# Nanobody replacements against an ArsR family DNA-binding transcriptional regulator

Target sequence: MRDLAHPDVTEIRLEAVLHALADPQRLEIVRCLAVADREVPCSEVDLAVSKSTITHHYRVLREAGVIRQVYRGTAKMNSLRRDDLDALFPGLLDSVIRAACRRRDVGHPA

Starting nanobody, numbered sequentially along the chain: DVQLQESGGGLVQAGGSLRLSCAASGSIDSFDVVGWWRQAPGKEREFVARIDDEGDIDLADSVKGRFTISIDSAENTLALQMNRLKPEDTAVYYCFALEKEQYWGQGTQVTVSS

Computed backbone of the complex, before any changes:
Amino acid sequence: MRDLAHPDVTEIRLEAVLHALADPQRLEIVRCLAVADREVPCSEVDLAVSKSTITHHYRVLREAGVIRQVYRGTAKMNSLRRDDLDALFPGLLDSVIRAACRRRDVGHPA
Amino acid sequence: DVQLQESGGGLVQAGGSLRLSCAASGSIDSFDVVGWWRQAPGKEREFVARIDDEGDIDLADSVKGRFTISIDSAENTLALQMNRLKPEDTAVYYCFALEKEQYWGQGTQVTVSS
Repeated sequence: MRDLAHPDVTEIRLEAVLHALADPQRLEIVRCLAVADREVPCSEVDLAVSKSTITHHYRVLREAGVIRQVYRGTAKMNSLRRDDLDALFPGLLDSVIRAACRRRDVGHPA
Repeated sequence: DVQLQESGGGLVQAGGSLRLSCAASGSIDSFDVVGWWRQAPGKEREFVARIDDEGDIDLADSVKGRFTISIDSAENTLALQMNRLKPEDTAVYYCFALEKEQYWGQGTQVTVSS
């Protein structure tokens, strides 16, 4: 079973990563993946948007090198490319995740 | 709750063709992945083909060049066109779909006689 195409580590660009993270819904995807800290299916992230919009967001994150998508049997699984991003851009992903978590805890109470 | 129903199975001679269809109770375009798996007697269920939500298609090496997977959005069905069938393609073929959960059809028997 073939995996989806991802940029090699040497192809990952800072501006592409920043662009991919500059969207509230893509930030929520990244926050959820960081909290889970494992491979998770798309359905574990609840976004109140259309299926085509969800598909677009995951593709933008994948093509920028922020996430890795792999197939496990029938499931498409998602994870952060944490080691790659930490090596290329030390501290960037952690800072973004911390900011996204803070906004959720303070700005959007249940 | 999604229900999947396969059709089009049957008996065919080696070298022949069959077309399987899978009807879904929900919109087939709403799934992350749709596809086909098969199970021969005494064997584990194995991957045959899939289409994901980006339109990316994958086929098992054993069926590449012989099988084609497609979606008919107008009829809300998933199809598997099977050409140049071999006795080793004999199995129960299962439709599957992934949304929040994995859904499986009941299966349709395909028997390829030599």

All structures and effects described here came from computation, and none was measured experimentally.

## The CDR loops and the target's basic residues

The first candidate changed lysine 100 to arginine in the binder's CDR3, and predicted binding was essentially unchanged. Lys100 had rested against the target's helical Ser43, which the arginine only grazed. Both side chains are long and positive, and the looser contact seemed to matter little. The starting design was kept.

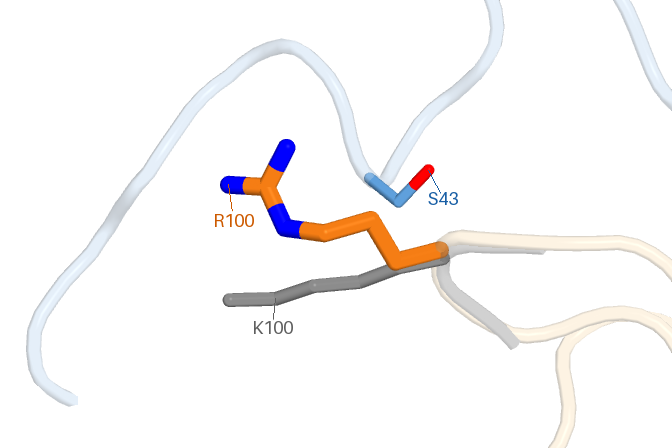
Lysine 100 to arginine near Ser43, with the old side chain in gray, the new one in orange and target residues in blue. Only one of the repeated predictions is pictured each time, with dashes for its possible hydrogen bonds; only those that persist from model to model count as bonds in the text.

Aspartate 29 to serine (CDR1), glutamate 54 to aspartate (CDR2), and leucine 98 to proline and glutamate 101 to arginine (CDR3) together left the modelled interaction about level. The shorter Asp54 kept the salt bridge to the target's Arg59 and met Thr55, but lost the bridge to Arg62. Pro98 lay against target Thr74, whereas leucine had touched Ala75. Position 29 remained marginal and position 101 had no lasting contact. Small effects may have cancelled, and nothing was carried forward.

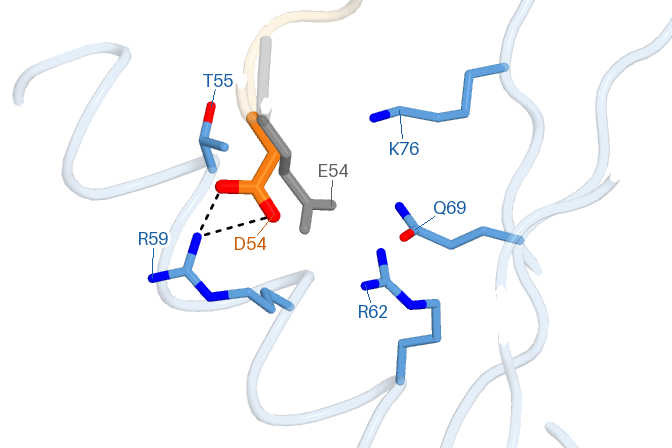
Glutamate 54 to aspartate, with the target's Thr55, Arg59, Arg62, Gln69 and Lys76.

Combining aspartate 29 to glutamate, aspartate 53 to serine, glutamate 54 to alanine and lysine 100 to serine gave a large predicted loss. The binder could no longer be placed reliably. Its CDR2 residue Asp53 had formed salt bridges with target Lys51 and Lys76, and Glu54 with Arg59 and Arg62. Removing these acids from a positive surface was a plausible cause, though no replacement was isolated.

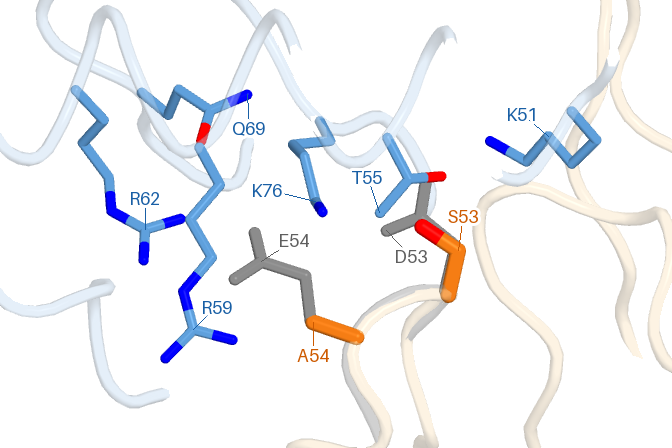
Aspartate 53 to serine and glutamate 54 to alanine, laid onto the earlier pose beside target Lys51, Thr55, Arg59, Arg62 and Lys76.

With aspartate 52 to glutamate alone, predicted binding was much weaker, and no dependable arrangement of the complex emerged. In CDR2, Asp52 had hydrogen-bonded to Tyr71 and paired with Lys76, both on target strands. Glutamate keeps the charge but adds a methylene group, which suggested that the acid's exact reach mattered.

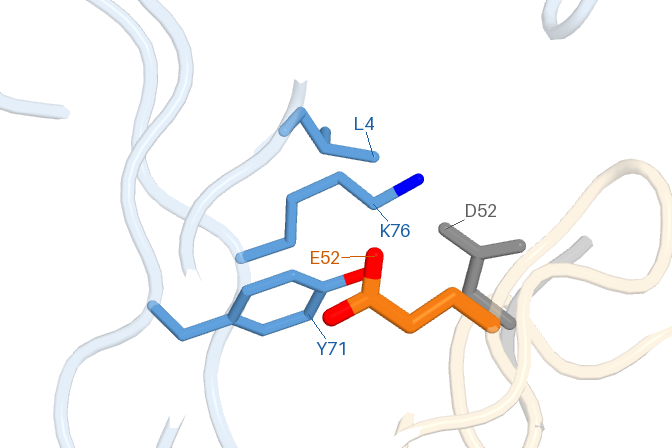
Aspartate 52 to glutamate, laid onto the earlier pose with the target's Leu4, Tyr71 and Lys76.

Aspartate 29 to glutamate, serine 30 to lysine, phenylalanine 31 to tyrosine and glutamine 102 to phenylalanine were jointly expected to hurt badly. The binder's position became uncertain. The CDR1 residues had only skimmed target Lys51, while Gln102 in CDR3 had hydrogen-bonded to Thr74. Phenylalanine cannot make that bond, and a lysine near Lys51 might be repelled, but these explanations could not be separated.

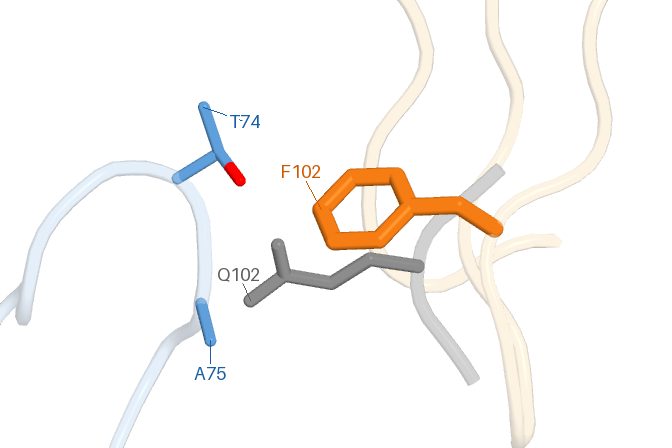
Glutamine 102 to phenylalanine beside the target's Thr74 and Ala75.

## CDR2, CDR1 and the target's strands

Aspartate 56 to isoleucine, in CDR2, produced a predicted gain. The aspartate had formed a salt bridge with Arg2 in the target's N-terminal loop, whereas isoleucine made light contact with Arg2, Leu4 and Tyr71. A nonpolar side chain may have suited the neighbouring leucine and aromatic ring better than a charge did. This candidate became the best design so far.

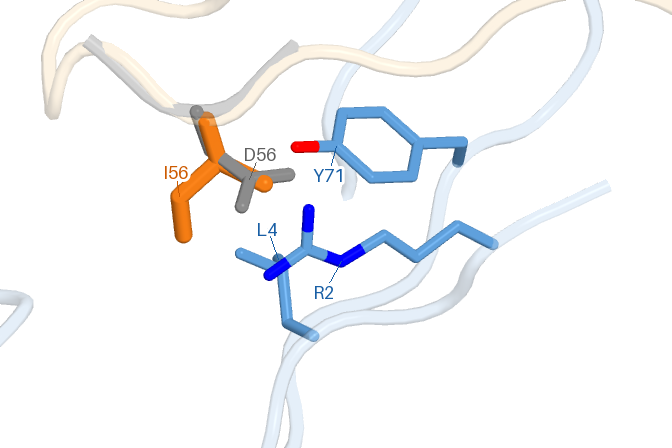
Aspartate 56 to isoleucine among the target's Arg2, Leu4 and Tyr71.

The modelled interaction got far weaker with aspartate 52 to glycine, which left no trustworthy binding position. Glycine has no side chain to hydrogen-bond with target Tyr71 or pair with Lys76. Taken with the glutamate result, this implied a need for both the charge and the length of aspartate.

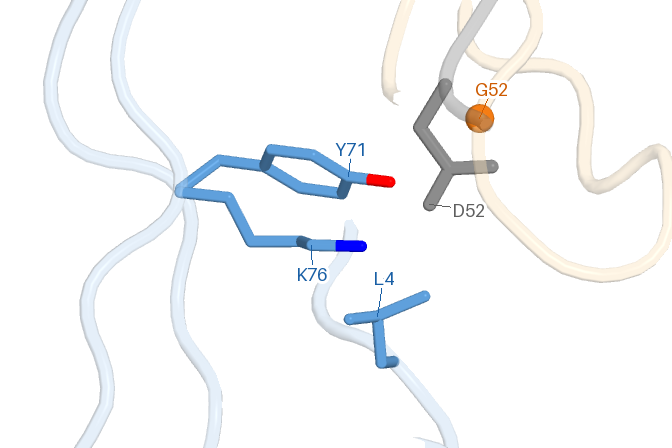
Aspartate 52 to glycine, with the target's Leu4, Tyr71 and Lys76.

Serine 30 to glutamate, in CDR1, made no appreciable difference to predicted binding and was not kept. Both residues merely brushed the target's Lys51. The added acid formed no salt bridge, so an opposite charge nearby was apparently not enough.

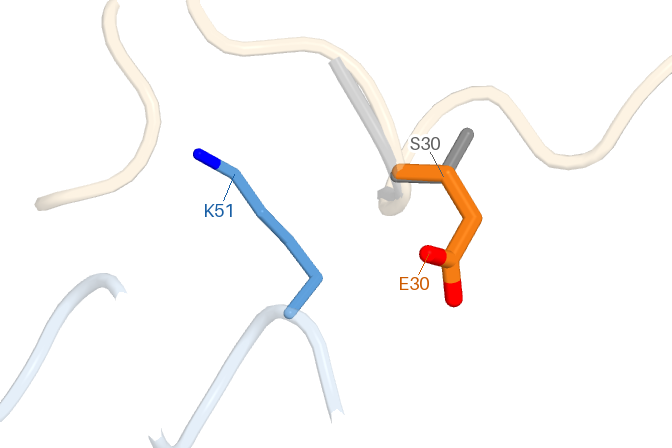
Serine 30 to glutamate near the target's Lys51.

Predicted binding was stronger after valine 33 to asparagine, also in CDR1. Valine had made only faint contact with target Thr74 and Lys76, while the asparagine hydrogen-bonded to the Thr74 backbone. A small amide can satisfy a loop backbone as a hydrocarbon cannot, which probably explained the gain. Elsewhere, binder Arg50 lost its hydrogen bond to the Arg2 backbone, Asp52 sat less snugly on Tyr71, and Glu54 neared the target's like-charged Glu63. Asn33 joined Ile56 in the best design so far.

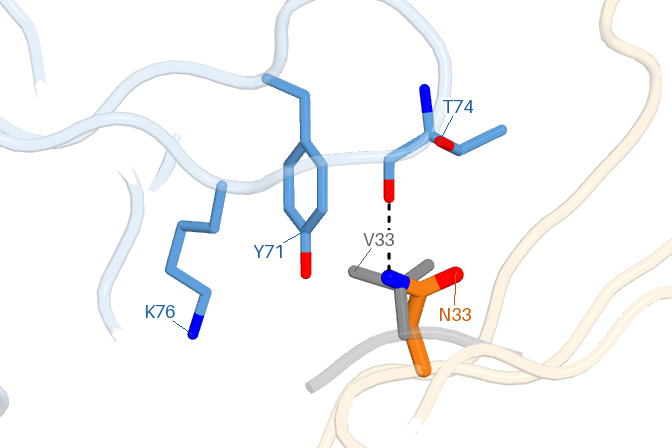
Valine 33 to asparagine, with the target's Tyr71, Thr74 and Lys76.

Aspartate 53 to serine, now on its own, brought a predicted loss. Serine preserved the hydrogen bond and close contact with target Thr55, but gave up the salt bridges to Lys51 and Lys76. The negative charge therefore seemed to contribute something that a hydroxyl could not.

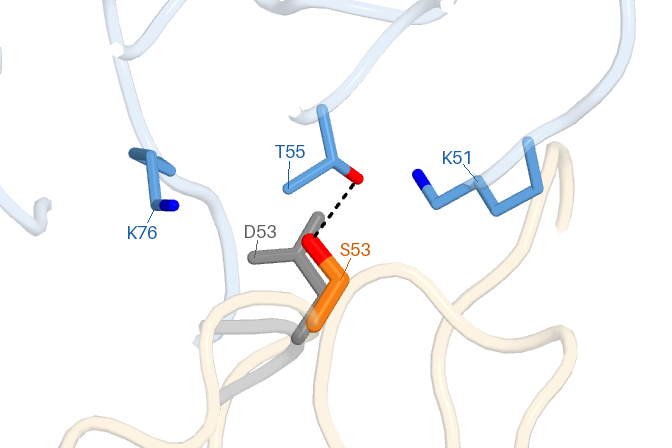
Aspartate 53 to serine beside the target's Lys51, Thr55 and Lys76.

A candidate carrying serine 30 to threonine, aspartate 32 to asparagine, arginine 50 to glycine and leucine 98 to phenylalanine had much weaker predicted binding. Neutral Asn32 lost the CDR1 salt bridge to target Lys51, and Gly50 gave up the CDR2 contact with Tyr71. Thr30 stayed peripheral. Phe98 spread across target Pro41, Thr74 and Ala75, and binder Lys100 met Ser43 again. The losses at 32 and 50 may have outweighed this added contact, though neither was tested alone.

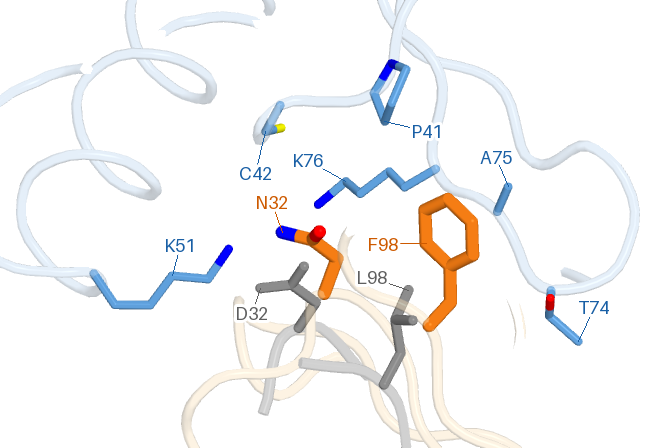
Leucine 98 to phenylalanine and aspartate 32 to asparagine, with the target's Pro41, Cys42, Lys51, Thr74, Ala75 and Lys76.

## The target's N-terminus and Thr74 loop

Isoleucine 56 to phenylalanine was expected to hurt. By this stage Ile56 lay against the target's Leu4, and the phenylalanine did too, so the contacts did not explain the loss. The site may prefer a compact aliphatic group to a broad ring.

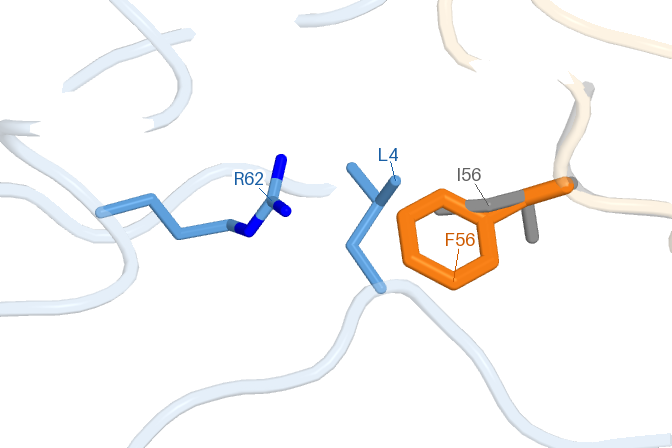
Isoleucine 56 to phenylalanine, with the target's Leu4 and Arg62.

Phenylalanine 96 to leucine, at the base of CDR3, weakened the modelled interaction. Both side chains leaned on target Thr74. The contacts gave no clear reason, although the smaller leucine may have covered the threonine less fully.

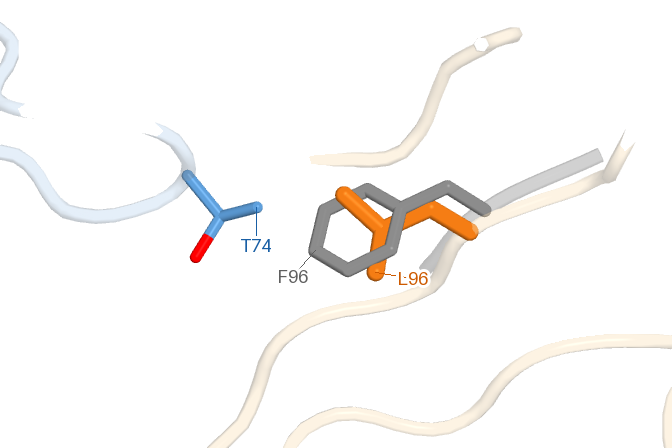
Phenylalanine 96 to leucine against the target's Thr74.

A large predicted loss followed aspartate 58 to tyrosine in CDR2. Asp58, initially salt-bridged to target Arg2, now scarcely reached it, and the tyrosine settled against Tyr71 instead. Binder Asp52 and Leu98 gained contact with Tyr71 and Thr74, respectively, but Asp52 lost its salt bridge to Lys76 and framework Trp37 left Gly73. The bulky ring may have shifted the interface at the expense of better interactions.

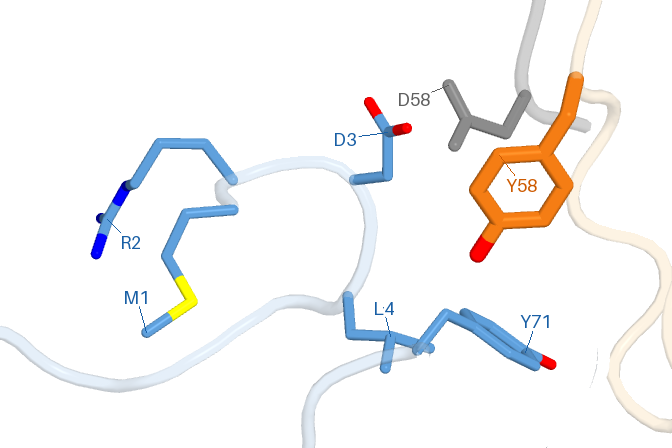
Aspartate 58 to tyrosine, with the target's Met1, Arg2, Asp3, Leu4 and Tyr71.

## CDR1, CDR3 and their neighbours

Phenylalanine 31 to isoleucine, arginine 50 to leucine, aspartate 53 to alanine and leucine 98 to glutamine together made predicted binding far weaker. No credible placement remained. Alanine could make neither Asp53's salt bridges nor its hydrogen bond to target Thr55, a likely contributor given the earlier serine result. The residues touching target Tyr71 and Ala75 had also changed, so the cause stayed uncertain.

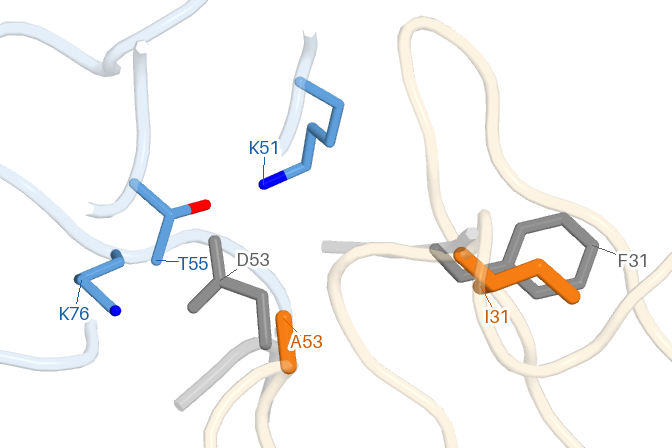
Aspartate 53 to alanine and phenylalanine 31 to isoleucine, laid onto the earlier pose with the target's Lys51, Thr55 and Lys76.

Phenylalanine 31 to leucine, valine 34 to methionine, leucine 98 to tyrosine and lysine 100 to arginine together were expected to help. Tyr98 covered target Thr74 as well as Ala75, and binder Asn33 gained contact with Tyr71, while Trp37 and Gln102 lost close packing with Thr74. Leu31 and Arg100 only grazed target Lys51 and Ser43, respectively, and CDR1 position 34 had no persistent contact before or after. The broader ring at 98 was a plausible contributor, but was not isolated. The whole set entered the best design so far.

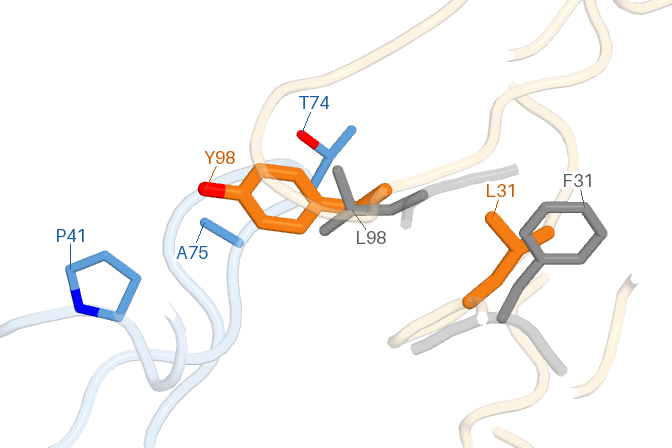
Leucine 98 to tyrosine and phenylalanine 31 to leucine, with the target's Pro41, Thr74 and Ala75.

On this background, phenylalanine 96 to leucine caused a large predicted loss. Leucine still touched target Thr74, but binder Asn33 lost contact with Tyr71, Trp37 with Gly73 and framework Trp104 with Thr74. This suggested that the phenylalanine ring helped seat the target loop against the surrounding binder residues.

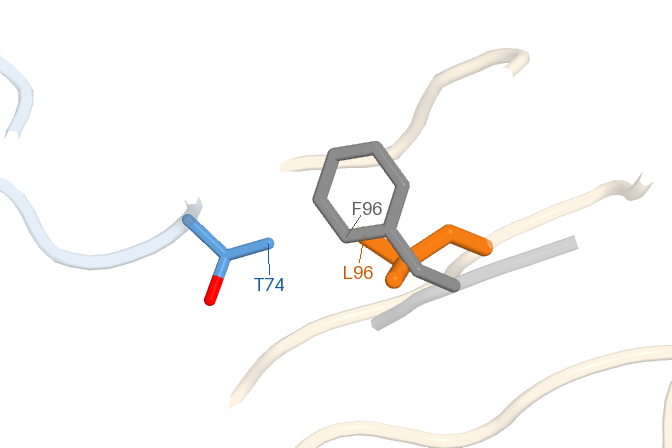
Phenylalanine 96 to leucine beside the target's Thr74.

Reverting arginine 100 to lysine left predicted binding about the same. Either residue made only slight contact with target Ser43, so the arginine was unlikely to have driven the earlier combined gain. Arg100 stayed in place.

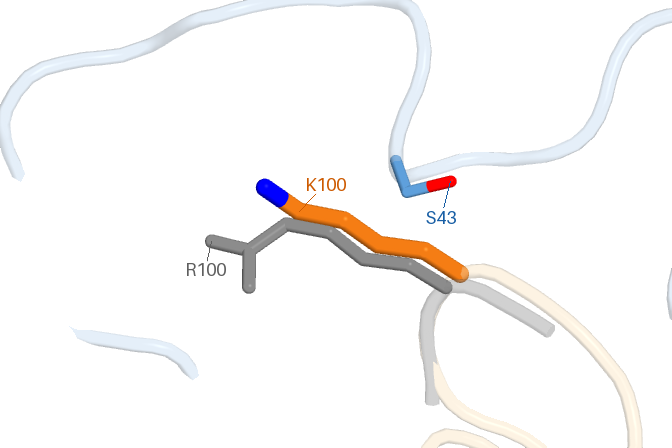
Arginine 100 to lysine near the target's Ser43.

## The resulting design

The best design overall carried Leu31, Asn33, Met34, Ile56, Tyr98 and Arg100. Its predicted binding was much stronger than that of the starting nanobody, with moderate confidence in the modelled interface.

Final sequence: DVQLQESGGGLVQAGGSLRLSCAASGSIDSLDNMGWWRQAPGKEREFVARIDDEGIIDLADSVKGRFTISIDSAENTLALQMNRLKPEDTAVYYCFAYEREQYWGQGTQVTVSS

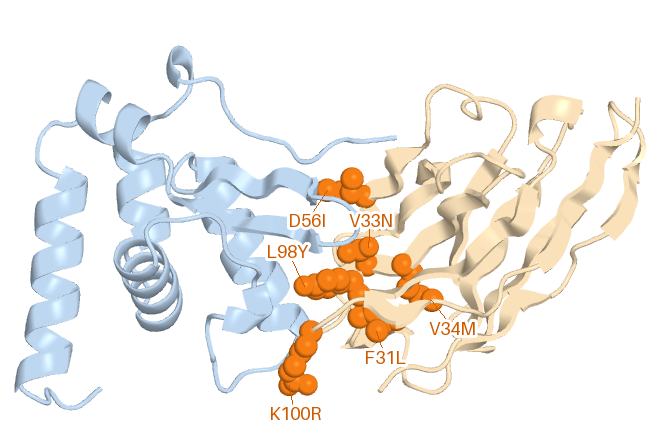
The whole final complex, with the target in pale blue, the binder in pale orange and side chains that differ from the start as orange spheres.

## What this target wants

The predictions favored acids facing the target's basic residues. Binder Asp52, engaging Tyr71 and Lys76, tolerated neither glutamate nor glycine, and Asp53, bridging Lys51 and Lys76, did better than serine. Asp32 paired with target Lys51, and Glu54 with Arg59, Arg62 and Lys76, though these binder positions were only varied in combinations.

Around the target's Thr74 loop, the predictions favored a small hydrogen-bonding amide at binder position 33 and an aromatic ring at 96. Binder Trp37, Tyr98, Gln102 and Trp104 also lined this loop, and Arg50 lay against Tyr71, but their individual contributions were not established. Facing the target's N-terminus, isoleucine at 56 was preferred to aspartate or phenylalanine.

Serine or glutamate at binder position 30, and lysine or arginine at 100, made little predicted difference. The changes to avoid, by these predictions, were lengthening or removing the acid at 52, neutralizing 53, shrinking Phe96 to leucine, and placing bulky rings at 56 or 58.